The target is a DUF4258 domain-containing protein from the DPANN group.

Target sequence: MKIRRIIIEELAQEKILGHGLEIVEVENGMLFGNPKFLNDRYGRYLAITHHNRYITVVFEYINLDAHVITAYKSSDWQIILYKRK

Starting nanobody, numbered sequentially: EVQLVESGGGLVRAGGSLRLSCAASLRYLSGISYAVGWFRQDPGKEREFVAAIFSPGGETSYPDSVKGRFTISKDNARNAVYLQMNNLKPEDTAVYYCAVQLMDDDYSPEYDYWGQGTQVTVSS

Co-folded model of the target and the binder:
Amino acid sequence: MKIRRIIIEELAQEKILGHGLEIVEVENGMLFGNPKFLNDRYGRYLAITHHNRYITVVFEYINLDAHVITAYKSSDWQIILYKRK
Amino acid sequence: EVQLVESGGGLVRAGGSLRLSCAASLRYLSGISYAVGWFRQDPGKEREFVAAIFSPGGETSYPDSVKGRFTISKDNARNAVYLQMNNLKPEDTAVYYCAVQLMDDDYSPEYDYWGQGTQVTVSS
Repeated sequence: MKIRRIIIEELAQEKILGHGLEIVEVENGMLFGNPKFLNDRYGRYLAITHHNRYITVVFEYINLDAHVITAYKSSDWQIILYKRK
Repeated sequence: EVQLVESGGGLVRAGGSLRLSCAASLRYLSGISYAVGWFRQDPGKEREFVAAIFSPGGETSYPDSVKGRFTISKDNARNAVYLQMNNLKPEDTAVYYCAVQLMDDDYSPEYDYWGQGTQVTVSS
């Protein structure tokens, strides 16, 4: 999946901050963390990635742009899946 | 409300096999992505992740301690998730729990629903 840019609007920023994450770690994880993508449902995707820690980013993919919905610290199963060769 | 009931636990000799079942009312999750996980816990210890299967993609995840010996699977027709445990060792002795993590609008790393647990005992 090719991502041109990361779009994080105010509501998503509030959710990310509410989960104890920084906006910059979500942006850097998506762009530079070599994310692993899973299909969610209803046009949404999960990106398992990292920036200092493993995070999972929920986003909609529209015209090569990732519109972030929220992000949270990755679950054990997600970290293991990311590390699988 | 998702209800989870584990079964299939028991006493087995080292090297043996067991299949755990998690009867789950997964029909309430139609249109929602989720993970079904197995965890295990000895008294006085932290709960240990054992296996997970993600829906809809079917991706599976295992820690090194059980990889190659345990297999998680899902039977949509029976609304059940299974944990096939082969080559069992005494250190696999624990109460095993199934759990569901919902991928809804309030996404969280936490598992939202838990079963009551089933005891697995592996004798030398």

All structures and effects on binding reported here come from computation, not experiment.

The first mutant, Phe54Trp+Asp105Lys, alters a CDR2 ring lying against target Leu38, Leu46 and Trp77, and a CDR3 salt bridge to target Arg44. Predicted binding is essentially unchanged, and the starting design remains the baseline, the design on which mutants are built until one improves on it. Trp54 hydrogen-bonds to the target's Asn39 backbone but leaves Leu38, while Lys105 finds no lasting partner, so gains and losses may cancel.

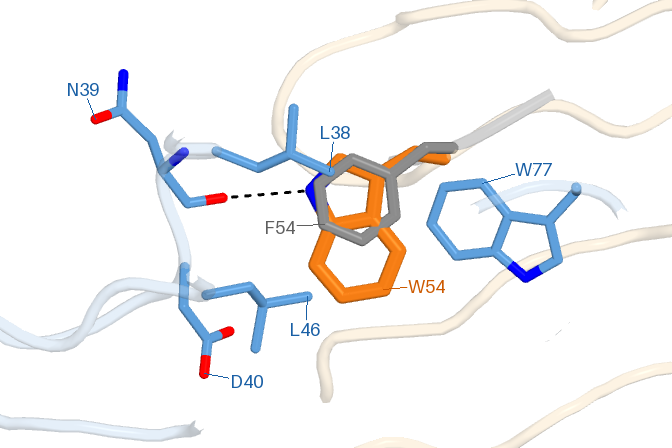
Phe54Trp near target Leu38, Asn39, Leu46 and Trp77, with the old side chain gray, the new one orange and target residues blue. Throughout, dashed lines are the polar contacts of just the one model drawn; some don't hold up in repeat predictions, and the text doesn't count them.

Ser61Leu replaces a CDR2 serine that touches target Trp77 and hydrogen-bonds to its backbone. Predicted binding is much weaker. No reliable complex emerges, probably because leucine lacks the hydroxyl and needs more room.

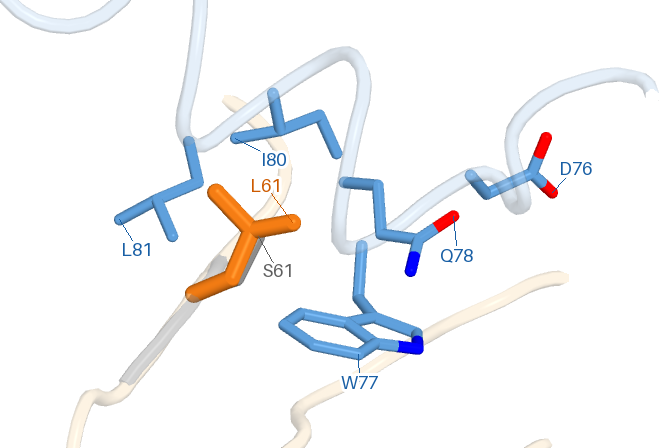
Ser61Leu overlaid on the baseline pose, near target Trp77, Ile80 and Leu81.

Ala52Pro+Glu59Val changes two CDR2 residues, the first touching target Trp77 and the second Leu38 and Leu81. The modelled interface deteriorates. Pro52 still meets Trp77, but Val59 keeps only Leu81, and binder Ser61 shifts its packing away from Trp77. Valine's shorter reach or proline's backbone constraint could be responsible.

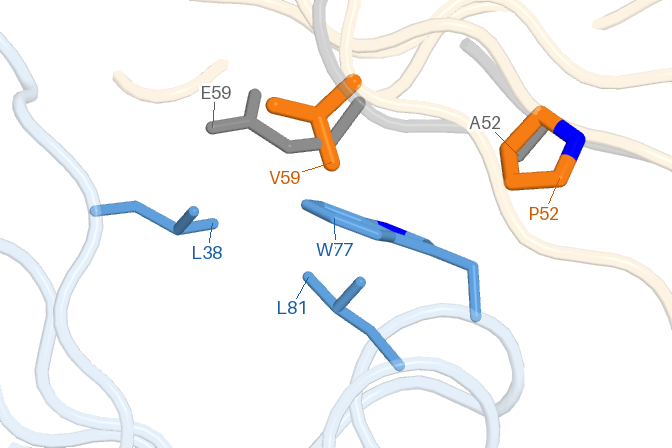
Ala52Pro+Glu59Val with target Leu38, Trp77 and Leu81.

Gly31Tyr+Ala35Tyr acts on CDR1, where the Gly31 backbone bonds to target Tyr42 and Ala35 abuts target Trp77. The predicted loss is large. The binder cannot be placed with confidence, suggesting that at least one site cannot house an aromatic ring.

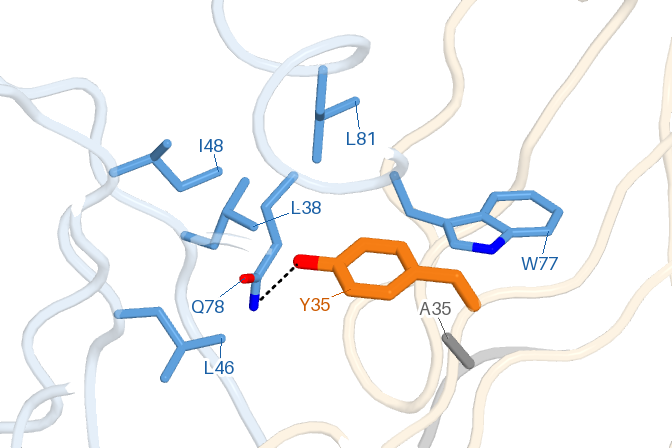
Ala35Tyr with target Leu38, Leu46 and Trp77.

Ser61Ile+Pro109Leu replaces the serine bonded to target Trp77 and a CDR3 proline that rests on target Tyr72 and bonds through its backbone to Ser75. By the model, this mutant is far less likely to bind. Its pose is uncertain, as with Ser61Leu, which fits a need for a small polar residue at 61, although Leu109 may contribute.

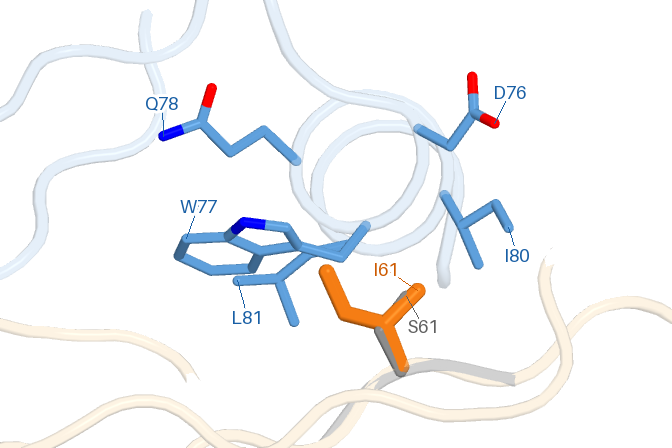
Ser61Ile overlaid on the baseline pose, near target Trp77, Ile80 and Leu81.

In Tyr107Met+Ser108Tyr, the original CDR3 tyrosine lies against target Leu46, Val58 and Tyr72, while the serine has no consistent partner. Predicted binding weakens sharply. No dependable pose is found; methionine may be a poor substitute for the flat ring, or Tyr108 may crowd the loop.

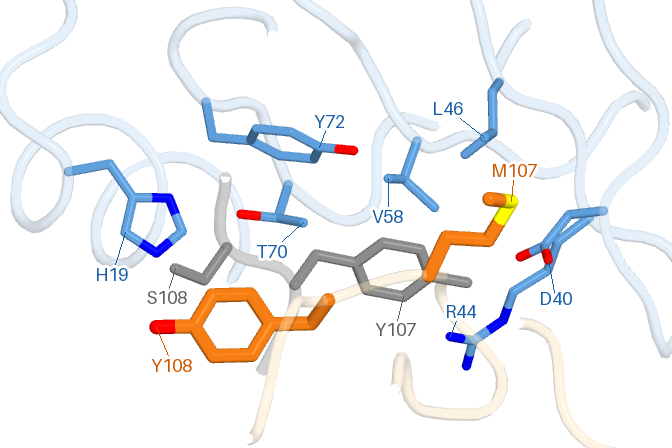
Tyr107Met+Ser108Tyr overlaid on the baseline pose, near target Leu46, Val58 and Tyr72.

Phe54Leu+Tyr107Gln exchanges two rings that both contact target Leu46. The pair is predicted to impair binding severely. The complex is poorly defined, plausibly because less nonpolar surface is available to cover the target's strands.

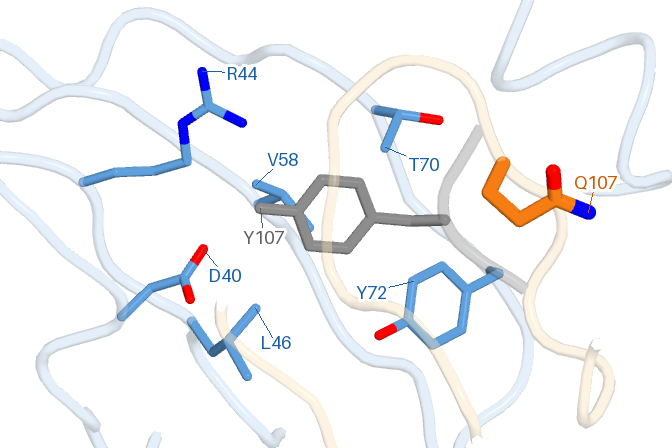
Tyr107Gln with target Leu46, Val58 and Tyr72.

Phe54Tyr+Pro109Gly alters the ring on target Leu38, Leu46 and Trp77, and the proline at target Tyr72 and Ser75. Predicted binding is stronger, and this mutant becomes the baseline. Tyr54 bonds to the target's Asn39 backbone, as Trp54 did, but without giving up Leu38. Gly109 only grazes the proline's partners, so the new bond may explain the gain, though neither mutation is tested alone.

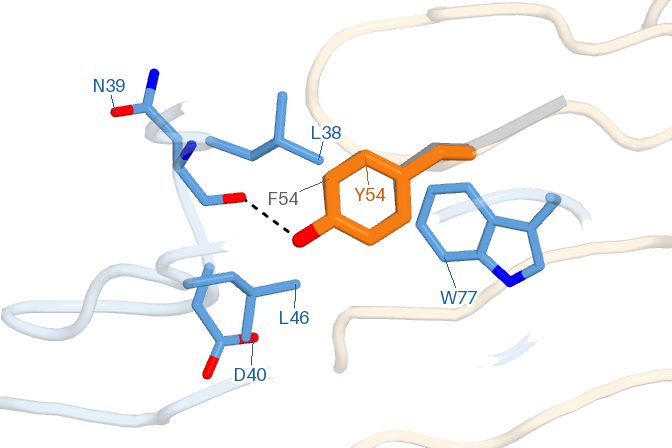
Phe54Tyr with target Leu38, Asn39, Leu46 and Trp77.

Ala35Trp+Tyr54His changes the alanine beside target Trp77 and the newly introduced tyrosine. The modelled interface deteriorates greatly. No convincing pose remains, echoing the mutant containing Ala35Tyr and suggesting little space at 35, though histidine may also cover the target's leucines less well.

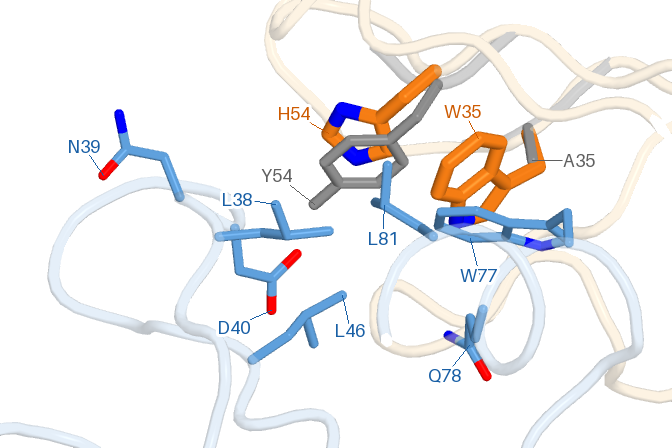
Ala35Trp+Tyr54His overlaid on the baseline pose, near target Leu38, Leu46 and Trp77.

Ser33Gln lengthens a CDR1 residue that hydrogen-bonds to target Asp40 and the Arg41 backbone. The result is a predicted loss. Gln33 instead lies against target Asp40, Arg44 and Leu46 and bonds to the Arg44 backbone, while binder Asp105 loses a salt bridge to Arg41. The added packing apparently does not repay the lost polar contacts.

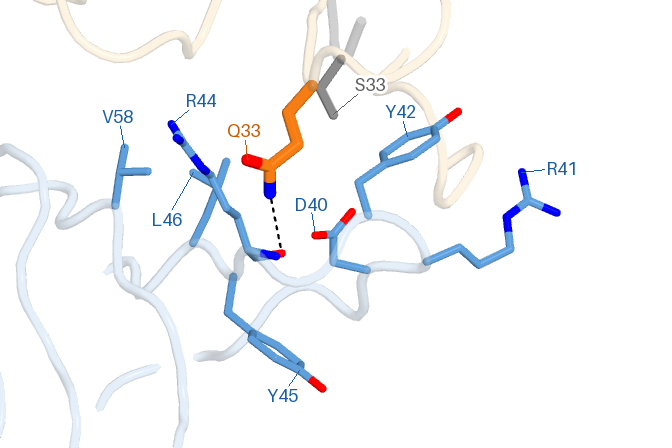
Ser33Gln with target Asp40, Arg41, Arg44 and Leu46.

Pro56Ile replaces a CDR2 proline touching target Asn39. The modelled interface improves, and Ile56 joins the baseline. It reaches both Asn39 and Asp40 of the target, and binder Tyr54 gains a hydrogen bond to Asp40. A larger side chain on a freer backbone may seat the loop more closely against this strand.

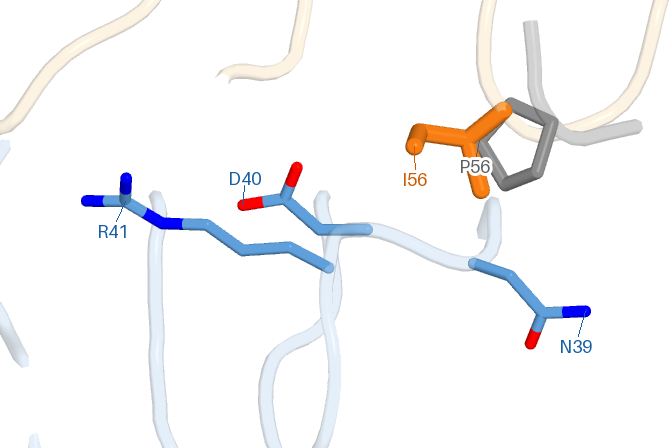
Pro56Ile with target Asn39, Asp40 and Arg41.

Ala52Ile+Thr60Val changes an alanine against target Trp77 and a CDR2 threonine whose backbone bonds to target Arg84. Predicted binding is far weaker. Both contacts survive, but binder Glu59, Ser61 and Met103 lose target Leu81, Ile80 and Leu46, respectively. Extra bulk at 52 may hold the surfaces apart, although an effect of Val60 cannot be excluded.

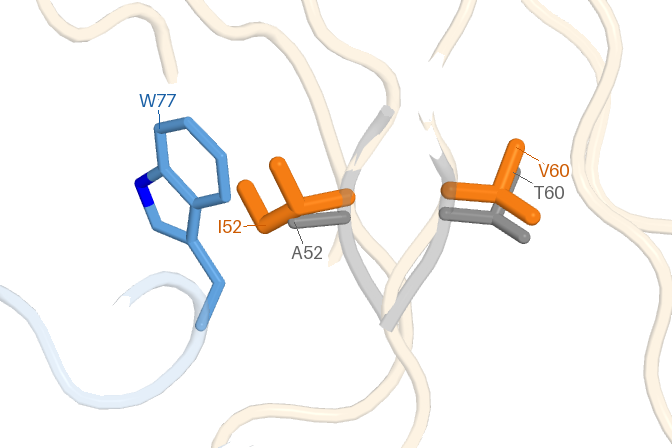
Ala52Ile+Thr60Val with target Trp77.

Asp104Trp+Ser108Trp replaces two CDR3 residues, the first brushing target Arg41 and the second now resting against target His19. The model makes this mutant much less likely to bind. It has no well-defined pose, perhaps because the loop cannot fit one or both indole rings against the target.

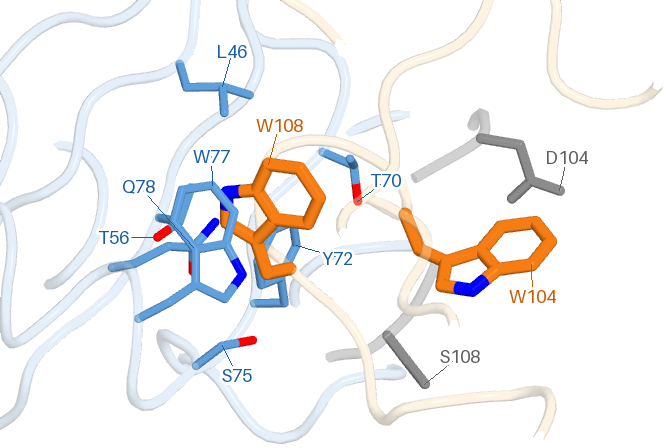
Asp104Trp+Ser108Trp overlaid on the baseline pose, near target Leu46, Tyr72 and Trp77.

Gln101Tyr+Asp105Glu alters CDR3, where Gln101 hydrogen-bonds to target Ser75 and Trp77. In this baseline, Asp105 pairs with target Arg41 and Arg44, and its backbone bonds to Lys15. A large predicted loss follows. Tyr101 touches Ser75 and Trp77 without the hydrogen bonds, and Glu105 forms salt bridges with Lys15 and Arg44. Since the charge is preserved, the lost glutamine bonds are a plausible cause.

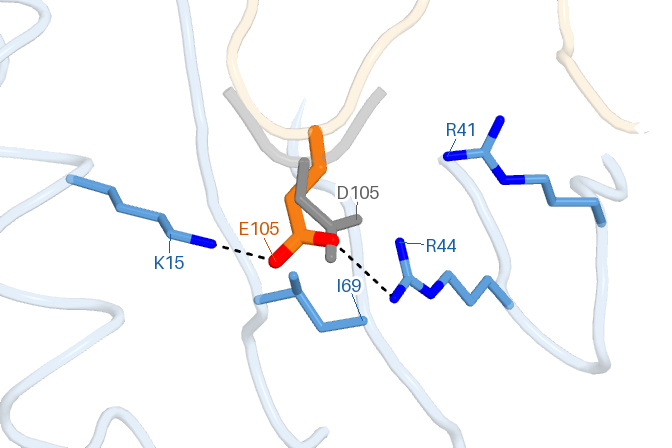
Asp105Glu with target Lys15, Arg41 and Arg44.

Asp105Gln+Gly109Phe changes the same aspartate and the glycine that skims target Tyr72, Lys73 and Ser75. The modelled interface deteriorates markedly. Phe109 lies against Tyr72, but Gln105 makes only faint contact with target His19 and Thr70. Binder Asp104 picks up target Arg41, which apparently cannot offset the lost charge at 105, the bulk at 109, or both.

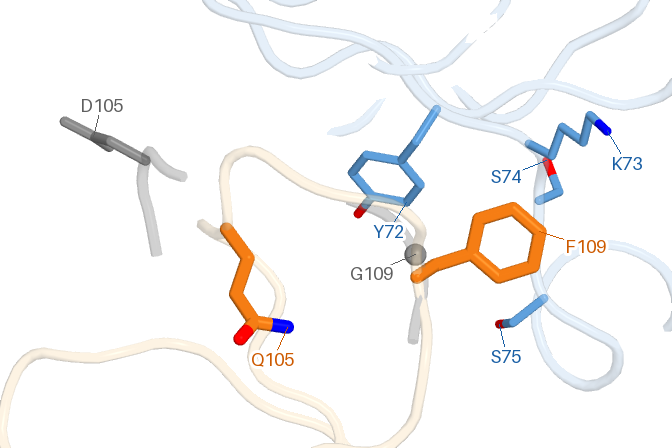
Asp105Gln+Gly109Phe near target Tyr72, Lys73 and Ser75, with the baseline binder overlaid on the mutant pose.

Asp105Ser+Tyr111His replaces the salt-bridging aspartate and a CDR3 tyrosine in marginal contact with target Trp77. It is predicted to impair binding greatly. The binder shifts: His111 meets target Tyr72, Ser105 hardly reaches the target, and framework Phe49 leaves target Asp76, Trp77 and Ile80 for Leu81. Either original residue may help hold the binder's orientation.

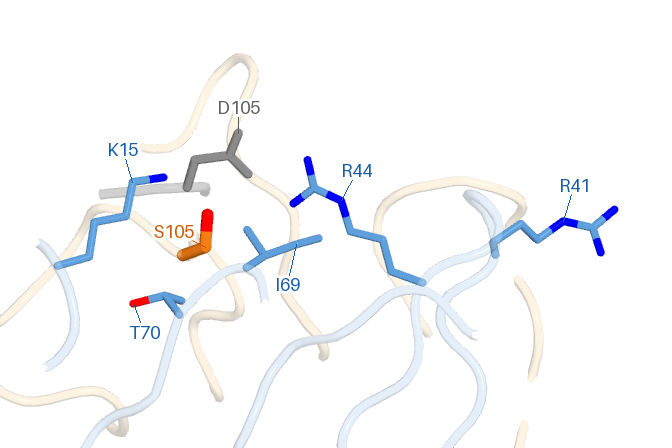
Asp105Ser with target Lys15, Arg41 and Arg44.

Gln101Pro changes only the glutamine bonded to target Ser75 and Trp77. Predicted binding falls steeply. The complex cannot be modelled reliably, probably because proline cannot supply those hydrogen bonds and may distort the base of CDR3.

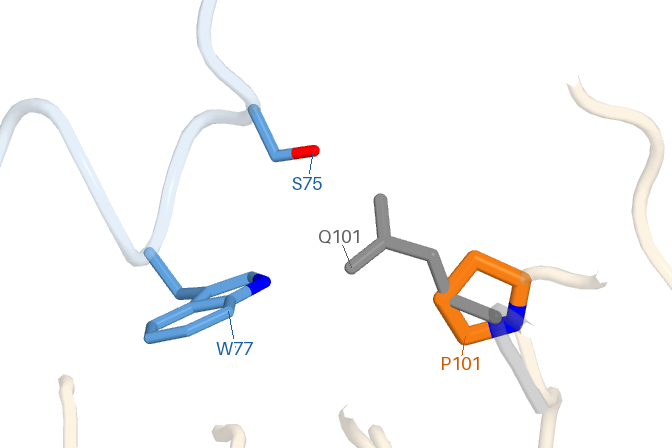
Gln101Pro overlaid on the baseline pose, near target Ser75 and Trp77.

Met103Phe+Gly109Ala alters a CDR3 methionine against target Leu46 and Trp77, and the glycine near target Tyr72 and Ser75. The result is a predicted gain, and both mutations enter the baseline. Phe103 keeps Trp77 and bonds through its backbone to target Arg41, while Ala109 restores the packing and backbone bond once made by proline. Binder Tyr107 gains hydrogen bonds to target Asp40 and Arg44. A better-seated CDR3 seems to outweigh losses elsewhere, including the salt bridge from binder Asp105 to Arg41.

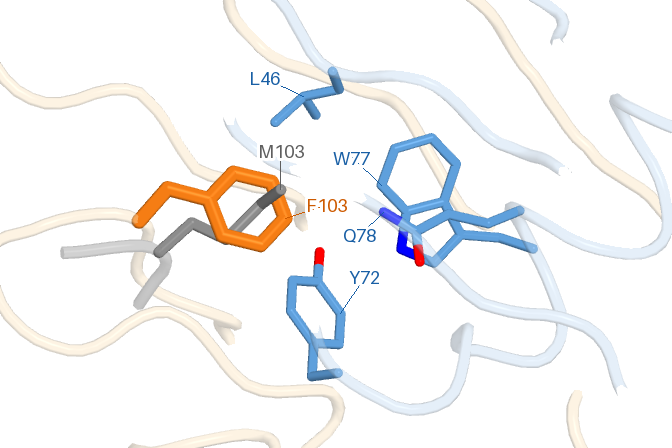
Met103Phe with target Leu46, Tyr72 and Trp77.

Tyr107Arg replaces the ring that now bonds to target Asp40 and Arg44 and lies against Val58, Thr70 and Tyr72. Predicted binding is much weaker. Arg107 merely brushes target His19, suggesting that a flexible, charged chain does not suit this partly nonpolar patch beside Arg44.

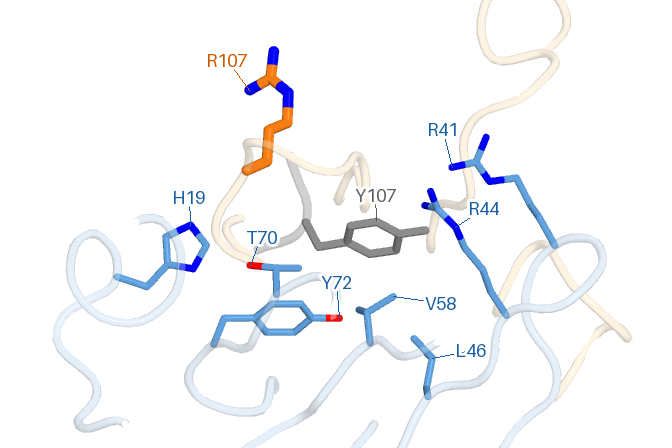
Tyr107Arg with target His19, Arg44, Val58 and Tyr72.

The best design is Phe54Tyr+Pro56Ile+Met103Phe+Pro109Ala, with a confidently modelled interface and far stronger predicted binding than the starting nanobody.

Final sequence: EVQLVESGGGLVRAGGSLRLSCAASLRYLSGISYAVGWFRQDPGKEREFVAAIYSIGGETSYPDSVKGRFTISKDNARNAVYLQMNNLKPEDTAVYYCAVQLFDDDYSAEYDYWGQGTQVTVSS

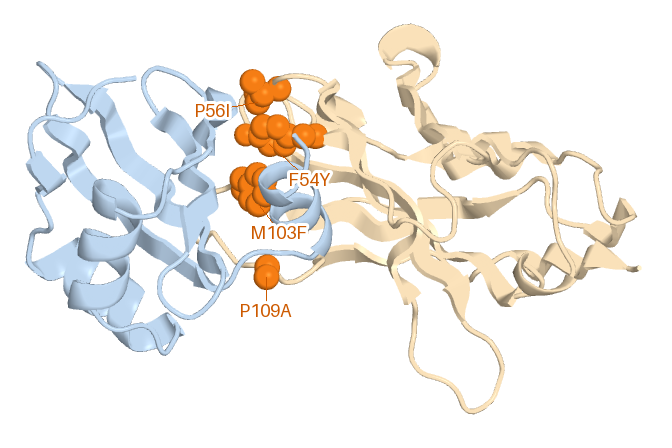
The final complex, with the target pale blue, the binder pale orange and the side chains that differ from the start as orange spheres.

The predictions favor a binder that surrounds target Trp77 and covers the neighbouring strands. Around Trp77, this means small residues at binder positions 35 and 52, serine at 61 and glutamine at 101 for their hydrogen bonds, and large nonpolar side chains at 49 and 103. On the strands, the preferred binder residues are tyrosines at 54 and 107, which combine ring packing with hydrogen bonding, along with isoleucine at 56, serine at 33 and a small residue such as alanine at 109. Aspartate at 105, near the target's basic residues, appears worth keeping, although it is never changed alone and a mutant containing lysine there fares about as well. The predictions argue against added bulk at 33, 35, 52 or 61, large rings at 108 or 109, loss of the amide at 101, and non-aromatic replacements at 107.